A nanobody against an archaeal RelE/ParE family toxin

The surface this nanobody covers is a stretch of beta strand near the target's N terminus, together with the helices beside it and part of another strand. The target is an archaeal toxin of the RelE/ParE family, from a type II toxin-antitoxin system.

Target sequence: MTKYEIYLEHRAAKQLRRLRGEIQSRIVESLRILGEHGFTARLNIKKLRGYRNHYRLRIGEYRILFEFVRPRRIIVYAILHRRRAYSTDVDKAT

Starting nanobody: EVQLVESGGGLVQAGGSLRLFCAASGFTFSSYTMAWLRQAPGKRREWVAMISSSGRTSYADSVKDRFTISRDNAKNTVSLQMNSLKPEDTAIYFCAASWIYSEYIEKVADHWGQGTQVTVSS

A model of the two together, with the target as the first chain:
Amino acid sequence: MTKYEIYLEHRAAKQLRRLRGEIQSRIVESLRILGEHGFTARLNIKKLRGYRNHYRLRIGEYRILFEFVRPRRIIVYAILHRRRAYSTDVDKAT
Amino acid sequence: EVQLVESGGGLVQAGGSLRLFCAASGFTFSSYTMAWLRQAPGKRREWVAMISSSGRTSYADSVKDRFTISRDNAKNTVSLQMNSLKPEDTAIYFCAASWIYSEYIEKVADHWGQGTQVTVSS
């Protein structure tokens, strides 16, 4: 049993599909680590301010936005380049 | 060492039924989303049904209410019951496994079977 189930909402799944194979693979592997091991220090995760149970996982120039839904569900709702994700909240979370 | 082996394909008349099976080995089956996808001649492979590690199911609109996906974690199998089959259901059906539950599972799946042919005649 994994620690968390990983779900991609439609928007996030489309965004992932459009990425180059290398960055796509890195994102998929990081989501696997998150699902298997949870909020581990191996992953660059920060909590987003102003939102309950919303987080940002950083991978290179990309930000993976997700919500933790009790008891075990992680819902990825966006995968954005840092320029598209530009906001003081996303980059200054914690 | 990871293997997904599909079976149960064949020729069936329109309106008929068929049950596909996928036997899994070499990984922790109960931790994966399992899915069935299909590829008709000259078309892209498309997802048909998927079932999460917790038993949640989703279906493509074209098969909803006709197909049922199920899993048996004790036997490491996933199956697809296909009822009211139509000629447009003719395709190679693939079993896939993924850490990620998504309708874009064709792009994110970790393991694939070799497929089993389903042919629906009118």

All structures and binding changes here are computed predictions, not measurements. Residues are numbered sequentially along each chain, without an antibody numbering scheme.

At the start, the binder's CDR2 lies against target E5 and Y7, its CDR3 pairs with the strand and reaches onto the helices, and its CDR1 touches the N terminus. Each round makes one mutation in the working design, meaning the best so far, and only an improvement is carried forward.

We begin with S54→K in CDR2, where the serine hydrogen bonds to target E5 through both backbone and side chain. Relative to the starting design, the mutation weakens the predicted interaction. The variant cannot be placed on the target with confidence, so loss of the serine's bonds is only a plausible explanation.

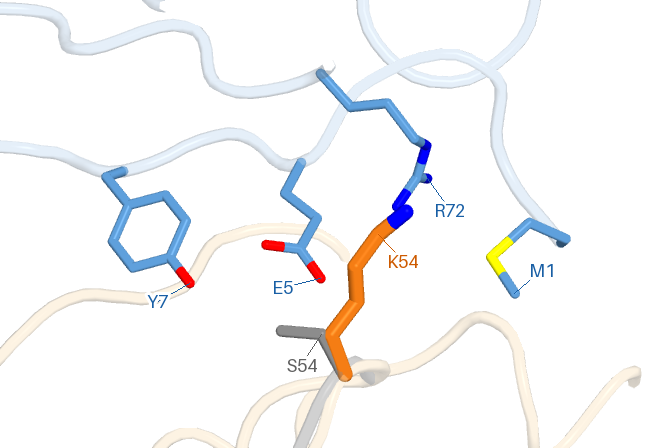
S54→K laid onto the earlier design's pose, with the old side chain gray, the new one orange and target M1, E5, Y7 and R72 blue. In every panel, a dashed line is a polar contact in that particular model; the text goes by what most predictions agree on, which may be fewer bonds.

Next is R56→D, also in CDR2. The arginine packs against target Y7 and hydrogen bonds to it, close to target R73. The model expects binding to rise, and D56 joins the working design. The aspartate keeps a hydrogen bond to Y7 and forms a salt bridge with R73, so the gain probably comes from turning repulsion into attraction. Binder S54 also gains a bond to Y7, and binder S102 settles against target L8.

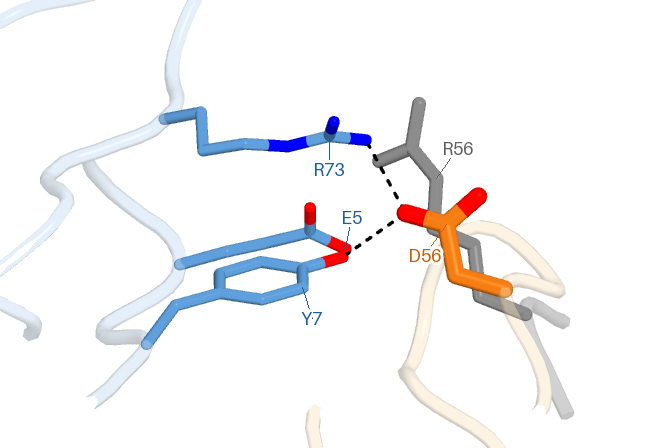
R56→D with target E5, Y7 and R73.

In CDR3, Y101→F alters a residue whose backbone pairs with target I6 and L8 while its ring rests on target Y7. This variant is predicted to match the working design, and the tyrosine stays. Phenylalanine makes the same contacts, which suggests that the hydroxyl adds little.

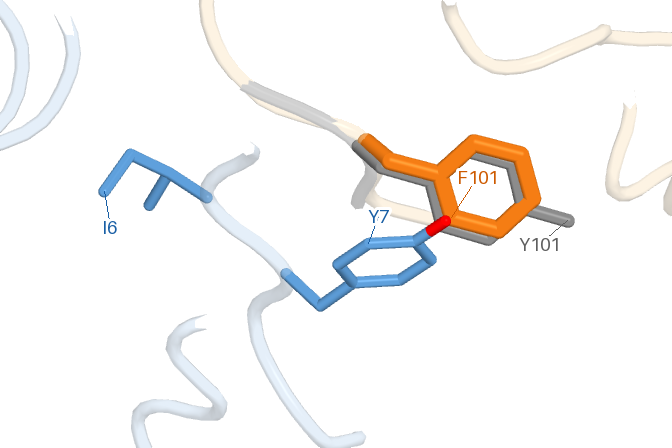
Y101→F with target I6 and Y7.

T33→V changes a CDR1 threonine that has no steady contact with the target. In the model, this binder sticks about as well as the working design, so T33 remains. The similarly shaped valine makes no lasting contact either, presumably leaving the interface undisturbed.

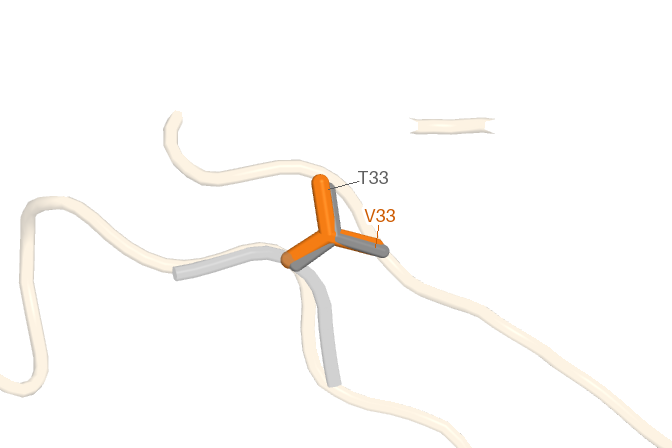
T33→V, with no target residue near enough to be drawn.

Y104→L replaces a CDR3 tyrosine lying on the helix that bears target A13, K14 and R17. Predicted affinity goes up sharply, and L104 is carried forward. The leucine packs against target L16 and R17, while binder E103 gains contact with target A13. A smaller, branched hydrophobe may fit this helix better than a flat ring and let its neighbour settle closer.

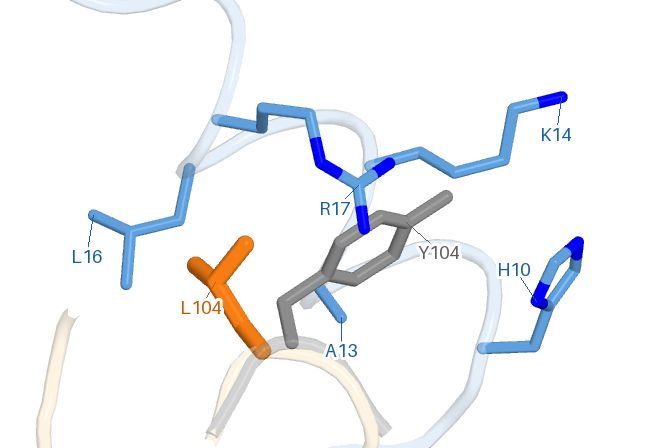
Y104→L with target H10, A13, K14, L16 and R17.

The next round tries S54→D. By now this serine hydrogen bonds to target E5, Y7 and R73. Against the working design, the mutation makes the modelled interaction much weaker, and it is dropped. The aspartate forms salt bridges with target R72 and R73, but it gives up the serine's hydrogen bonds and puts a negative charge beside E5. Those costs apparently outweigh the new ion pairs.

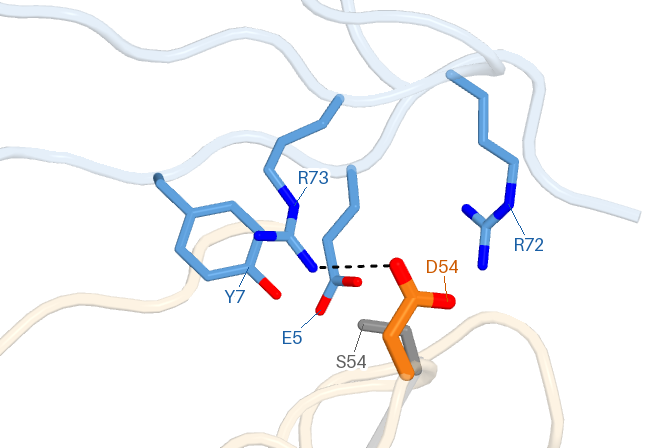
S54→D among target E5, Y7, R72 and R73.

D56→Y exchanges the aspartate that bonds to target Y7 and pairs with target R73. The model expects binding to fall steeply, so D56 stays. The tyrosine still leans on Y7, but the hydrogen bond and salt bridge are gone, as is the bond from binder S54 to R73. Ring packing seems a poor substitute for this polar network.

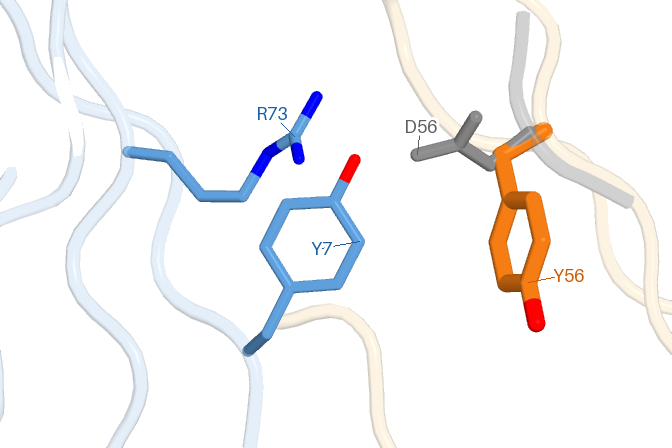
D56→Y with target Y7 and R73.

S52→G removes a CDR2 side chain that hydrogen bonds to target Y7. The variant is predicted to underperform the working design and is set aside. Glycine only grazes Y7, and binder S54 loses its bonds to target Y7 and R73. Serine 52 may therefore help hold the loop in shape as well as making its own contact.

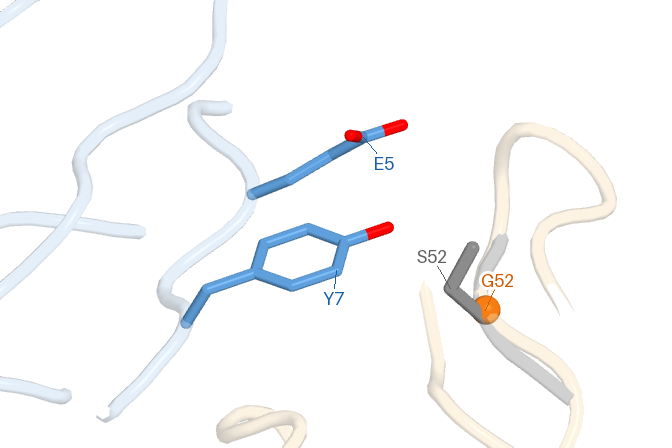
S52→G with target E5 and Y7.

Y101→T returns to the CDR3 residue that pairs with the target strand and rests on target Y7. This binder is expected to stick less well than the working design, which keeps its tyrosine. Threonine preserves the backbone bonds to target I6 and L8 and still touches Y7, so the contacts alone do not explain the loss. Since phenylalanine is tolerated, the broad face of an aromatic ring may be what counts.

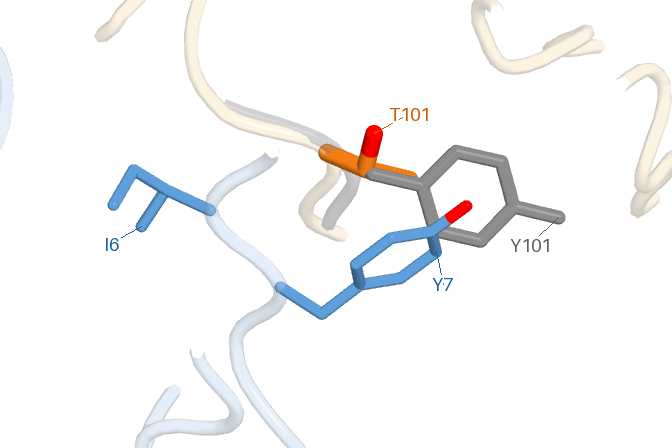
Y101→T with target I6 and Y7.

S54→H puts an imidazole in place of the hydroxyl that links target E5, Y7 and R73. Computed affinity goes down a long way, and the serine is retained. Histidine rests against E5 with none of the former hydrogen bonds. It can donate and accept such bonds in principle, but is probably too bulky to line them up here.

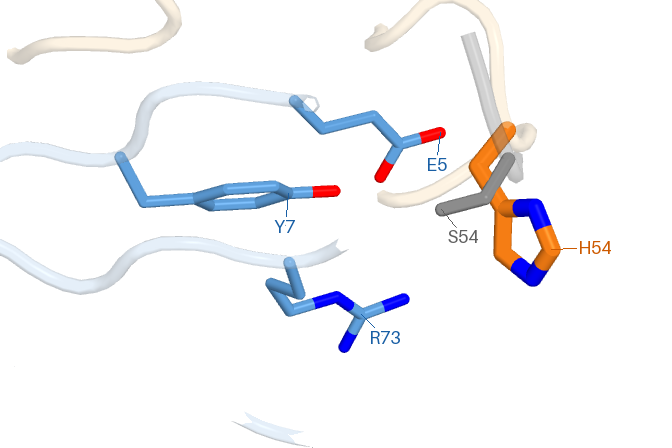
S54→H with target E5, Y7 and R73.

D56→L swaps the carboxylate that engages target Y7 and R73 for a hydrocarbon of similar shape. The predicted interaction is weaker than the working design's, and the mutation is discarded. Leucine keeps only the packing against Y7. Taken with arginine and tyrosine, this points to the negative charge as the useful feature at position 56.

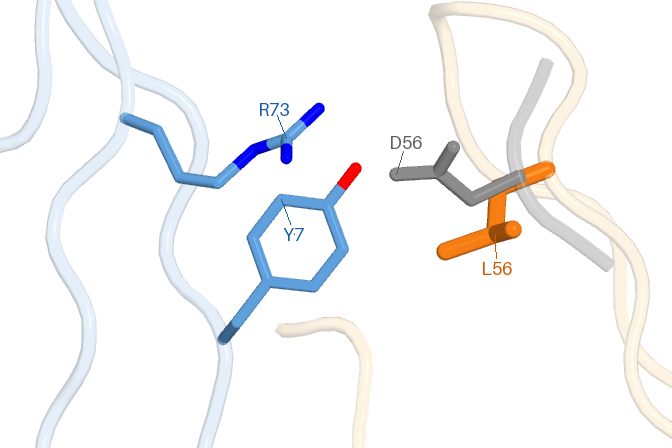
D56→L with target Y7 and R73.

In CDR3, E103→Y replaces a glutamate that hydrogen bonds to target H10 and lies against both H10 and A13. The model expects a large fall in binding, so E103 stays. Tyrosine still touches H10 but loses the hydrogen bond and the A13 contact. The flexible, acidic glutamate likely meets the histidine in a way that a rigid ring cannot.

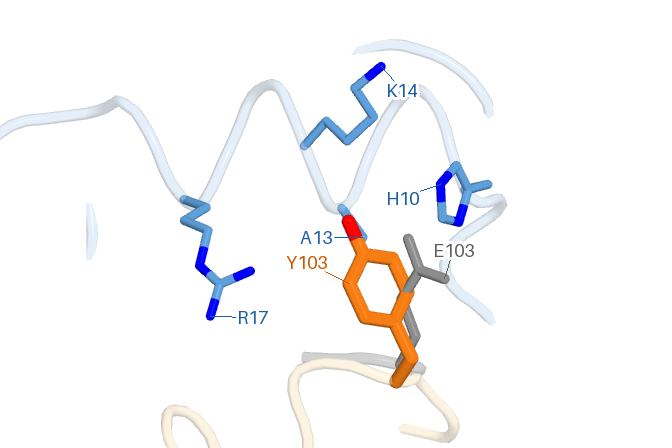
E103→Y with target H10, A13, K14 and R17.

W99→Y changes a CDR3 tryptophan spread across target T2, R32 and E36. The variant roughly equals the working design in predicted binding and is not adopted. Tyrosine reaches T2 and R32 but not E36, which suggests that the full span of the indole is dispensable.

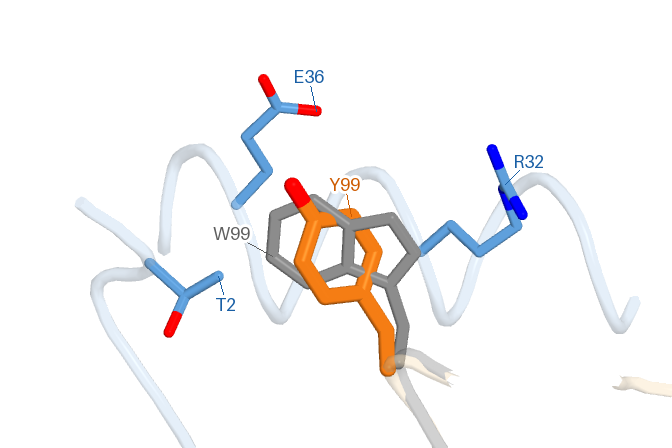
W99→Y with target T2, R32 and E36.

S52→T adds a methyl group to the serine that bonds to target Y7. The modelled binder sticks far worse than the working design, so S52 remains. Although threonine has a hydroxyl, it makes no bond to Y7 and merely brushes target E5. Binder S54 also loses its bond to Y7, and binder I100 its contact with target L8. The extra branch may crowd the loop out of position.

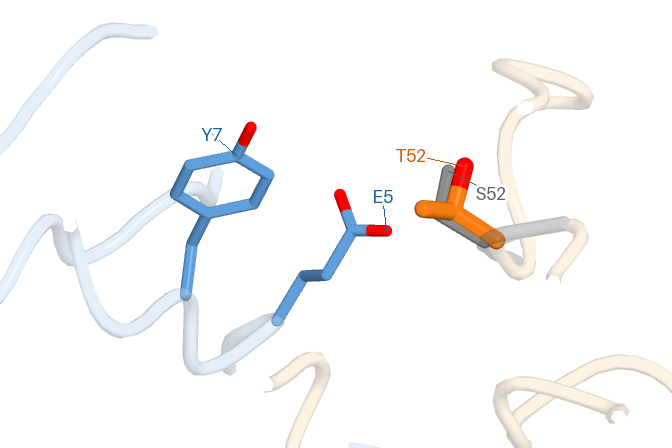
S52→T with target E5 and Y7.

S54→V places a small hydrophobe where the serine bonds to target E5, Y7 and R73. Predicted affinity goes down, and the working design is unchanged. Valine scarcely reaches those residues, and the salt bridge from binder D56 to R73 is lost too. As with the other replacements here, the likeliest cause is the absence of a compact hydroxyl.

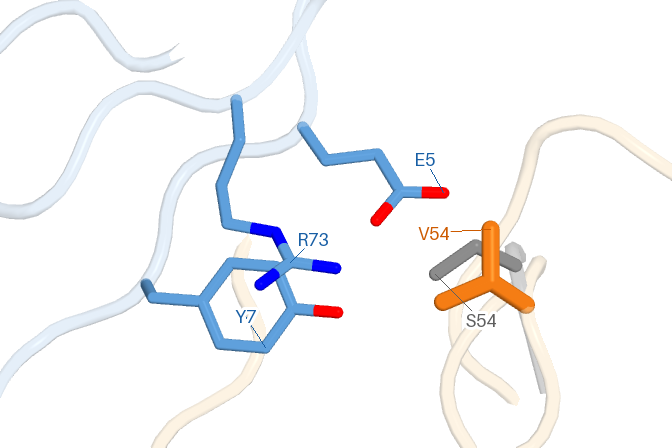
S54→V with target E5, Y7 and R73.

W99→L trades the indole lying over target T2, R32 and E36 for an aliphatic side chain. This strengthens the predicted interaction, and L99 enters the working design. Leucine packs against R32 alone, so added contacts do not explain the gain. It may simply fit beside the arginine with less strain than either aromatic ring.

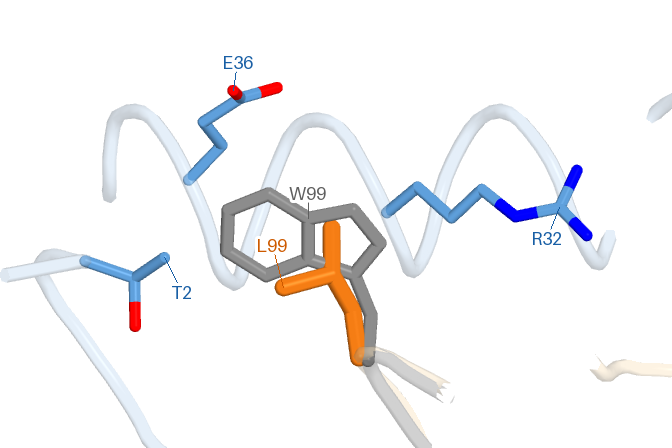
W99→L with target T2, R32 and E36.

In CDR1, S31→G strips a serine that touches target M1 and T2 and hydrogen bonds to the T2 backbone. The model expects binding to hold, and the serine is left in place. Glycine makes only glancing contact with T2, so these interactions at the target's N terminus appear to be worth little.

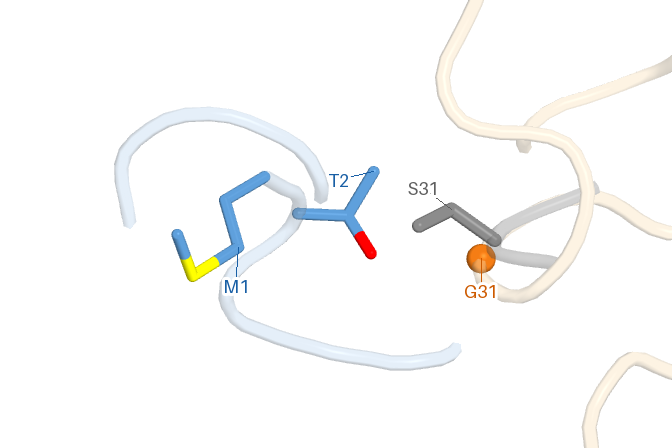
S31→G with target M1 and T2.

S53→K alters a CDR2 serine that holds target E5 through both backbone and side chain. The variant falls short of the working design in predicted binding and is not kept. Lysine retains the backbone bond, lies along E5 and finds a hydrogen bond to target T2, but forms no salt bridge. Binder S54 loses its backbone bond to E5, so a looser hold on that glutamate is the probable cost.

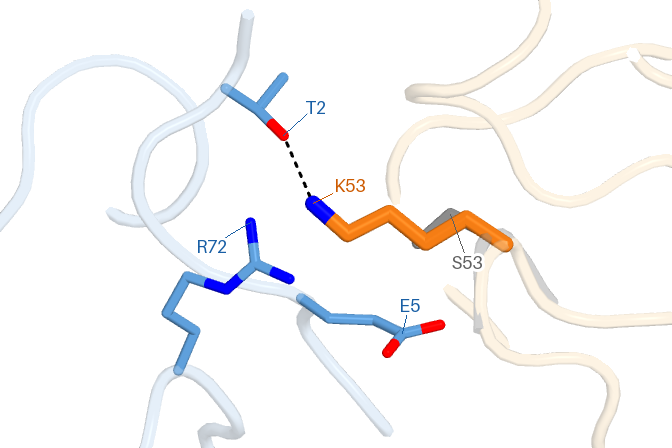
S53→K with target T2, E5 and R72.

L99→D puts an acid in place of the leucine resting on target R32. This binder is predicted to stick far less well than the working design, and L99 stays. Aspartate touches R32 and forms a salt bridge with it, yet binder S31, I100 and E103 lose contacts with target T2, L8 and A13 respectively. Binder D110 already pairs with R32, so another acid may add little while unsettling CDR3.

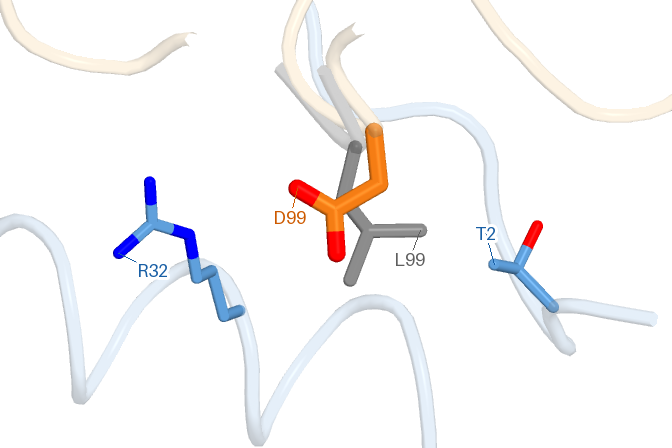
L99→D with target T2 and R32.

The best design overall carries R56→D, Y104→L and W99→L. It is predicted to bind far better than the starting nanobody, and its interface is modelled with confidence.

Final nanobody: EVQLVESGGGLVQAGGSLRLFCAASGFTFSSYTMAWLRQAPGKRREWVAMISSSGDTSYADSVKDRFTISRDNAKNTVSLQMNSLKPEDTAIYFCAASLIYSELIEKVADHWGQGTQVTVSS

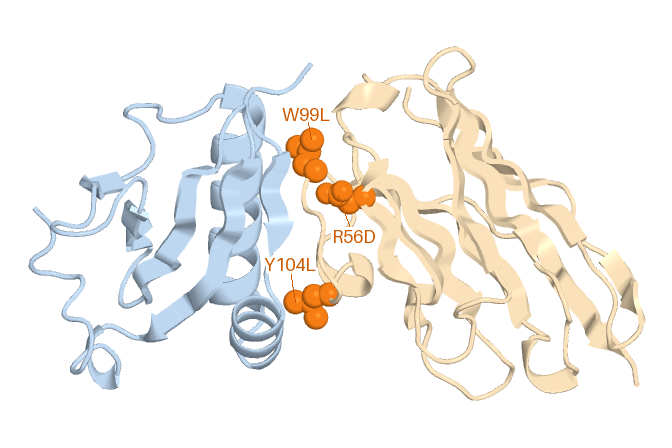
The whole final complex, with the target pale blue, the binder pale orange and the side chains that differ from the start as orange spheres.

Against target E5, Y7 and R73, the predictions favor a compact, polar CDR2, with serines at binder positions 52, 53 and 54 and an aspartate at 56 to meet R73. The fit appears tight, since even threonine is costly at 52 and every replacement tried at 54 lowers predicted binding.

Along the strand and helices, they favor a CDR3 with an aromatic residue at 101, its backbone paired with target I6 and L8, a glutamate at 103 for target H10, and leucines in preference to the aromatics tried at 99 and 104. Binder I100 packs against target I6, L8 and L31, and binder V108 and D110 engage target R32, though these positions are untested. Binder positions 31 and 33 seem indifferent to the small changes tried.

The things to avoid, on these predictions, are added bulk among the CDR2 serines, a positive or uncharged replacement for binder D56, and charges placed just because an opposite charge is near. Aspartates at binder positions 54, 56 and 99 all form salt bridges, but only the one at 56, which preserves the surrounding hydrogen bonds, improves predicted binding.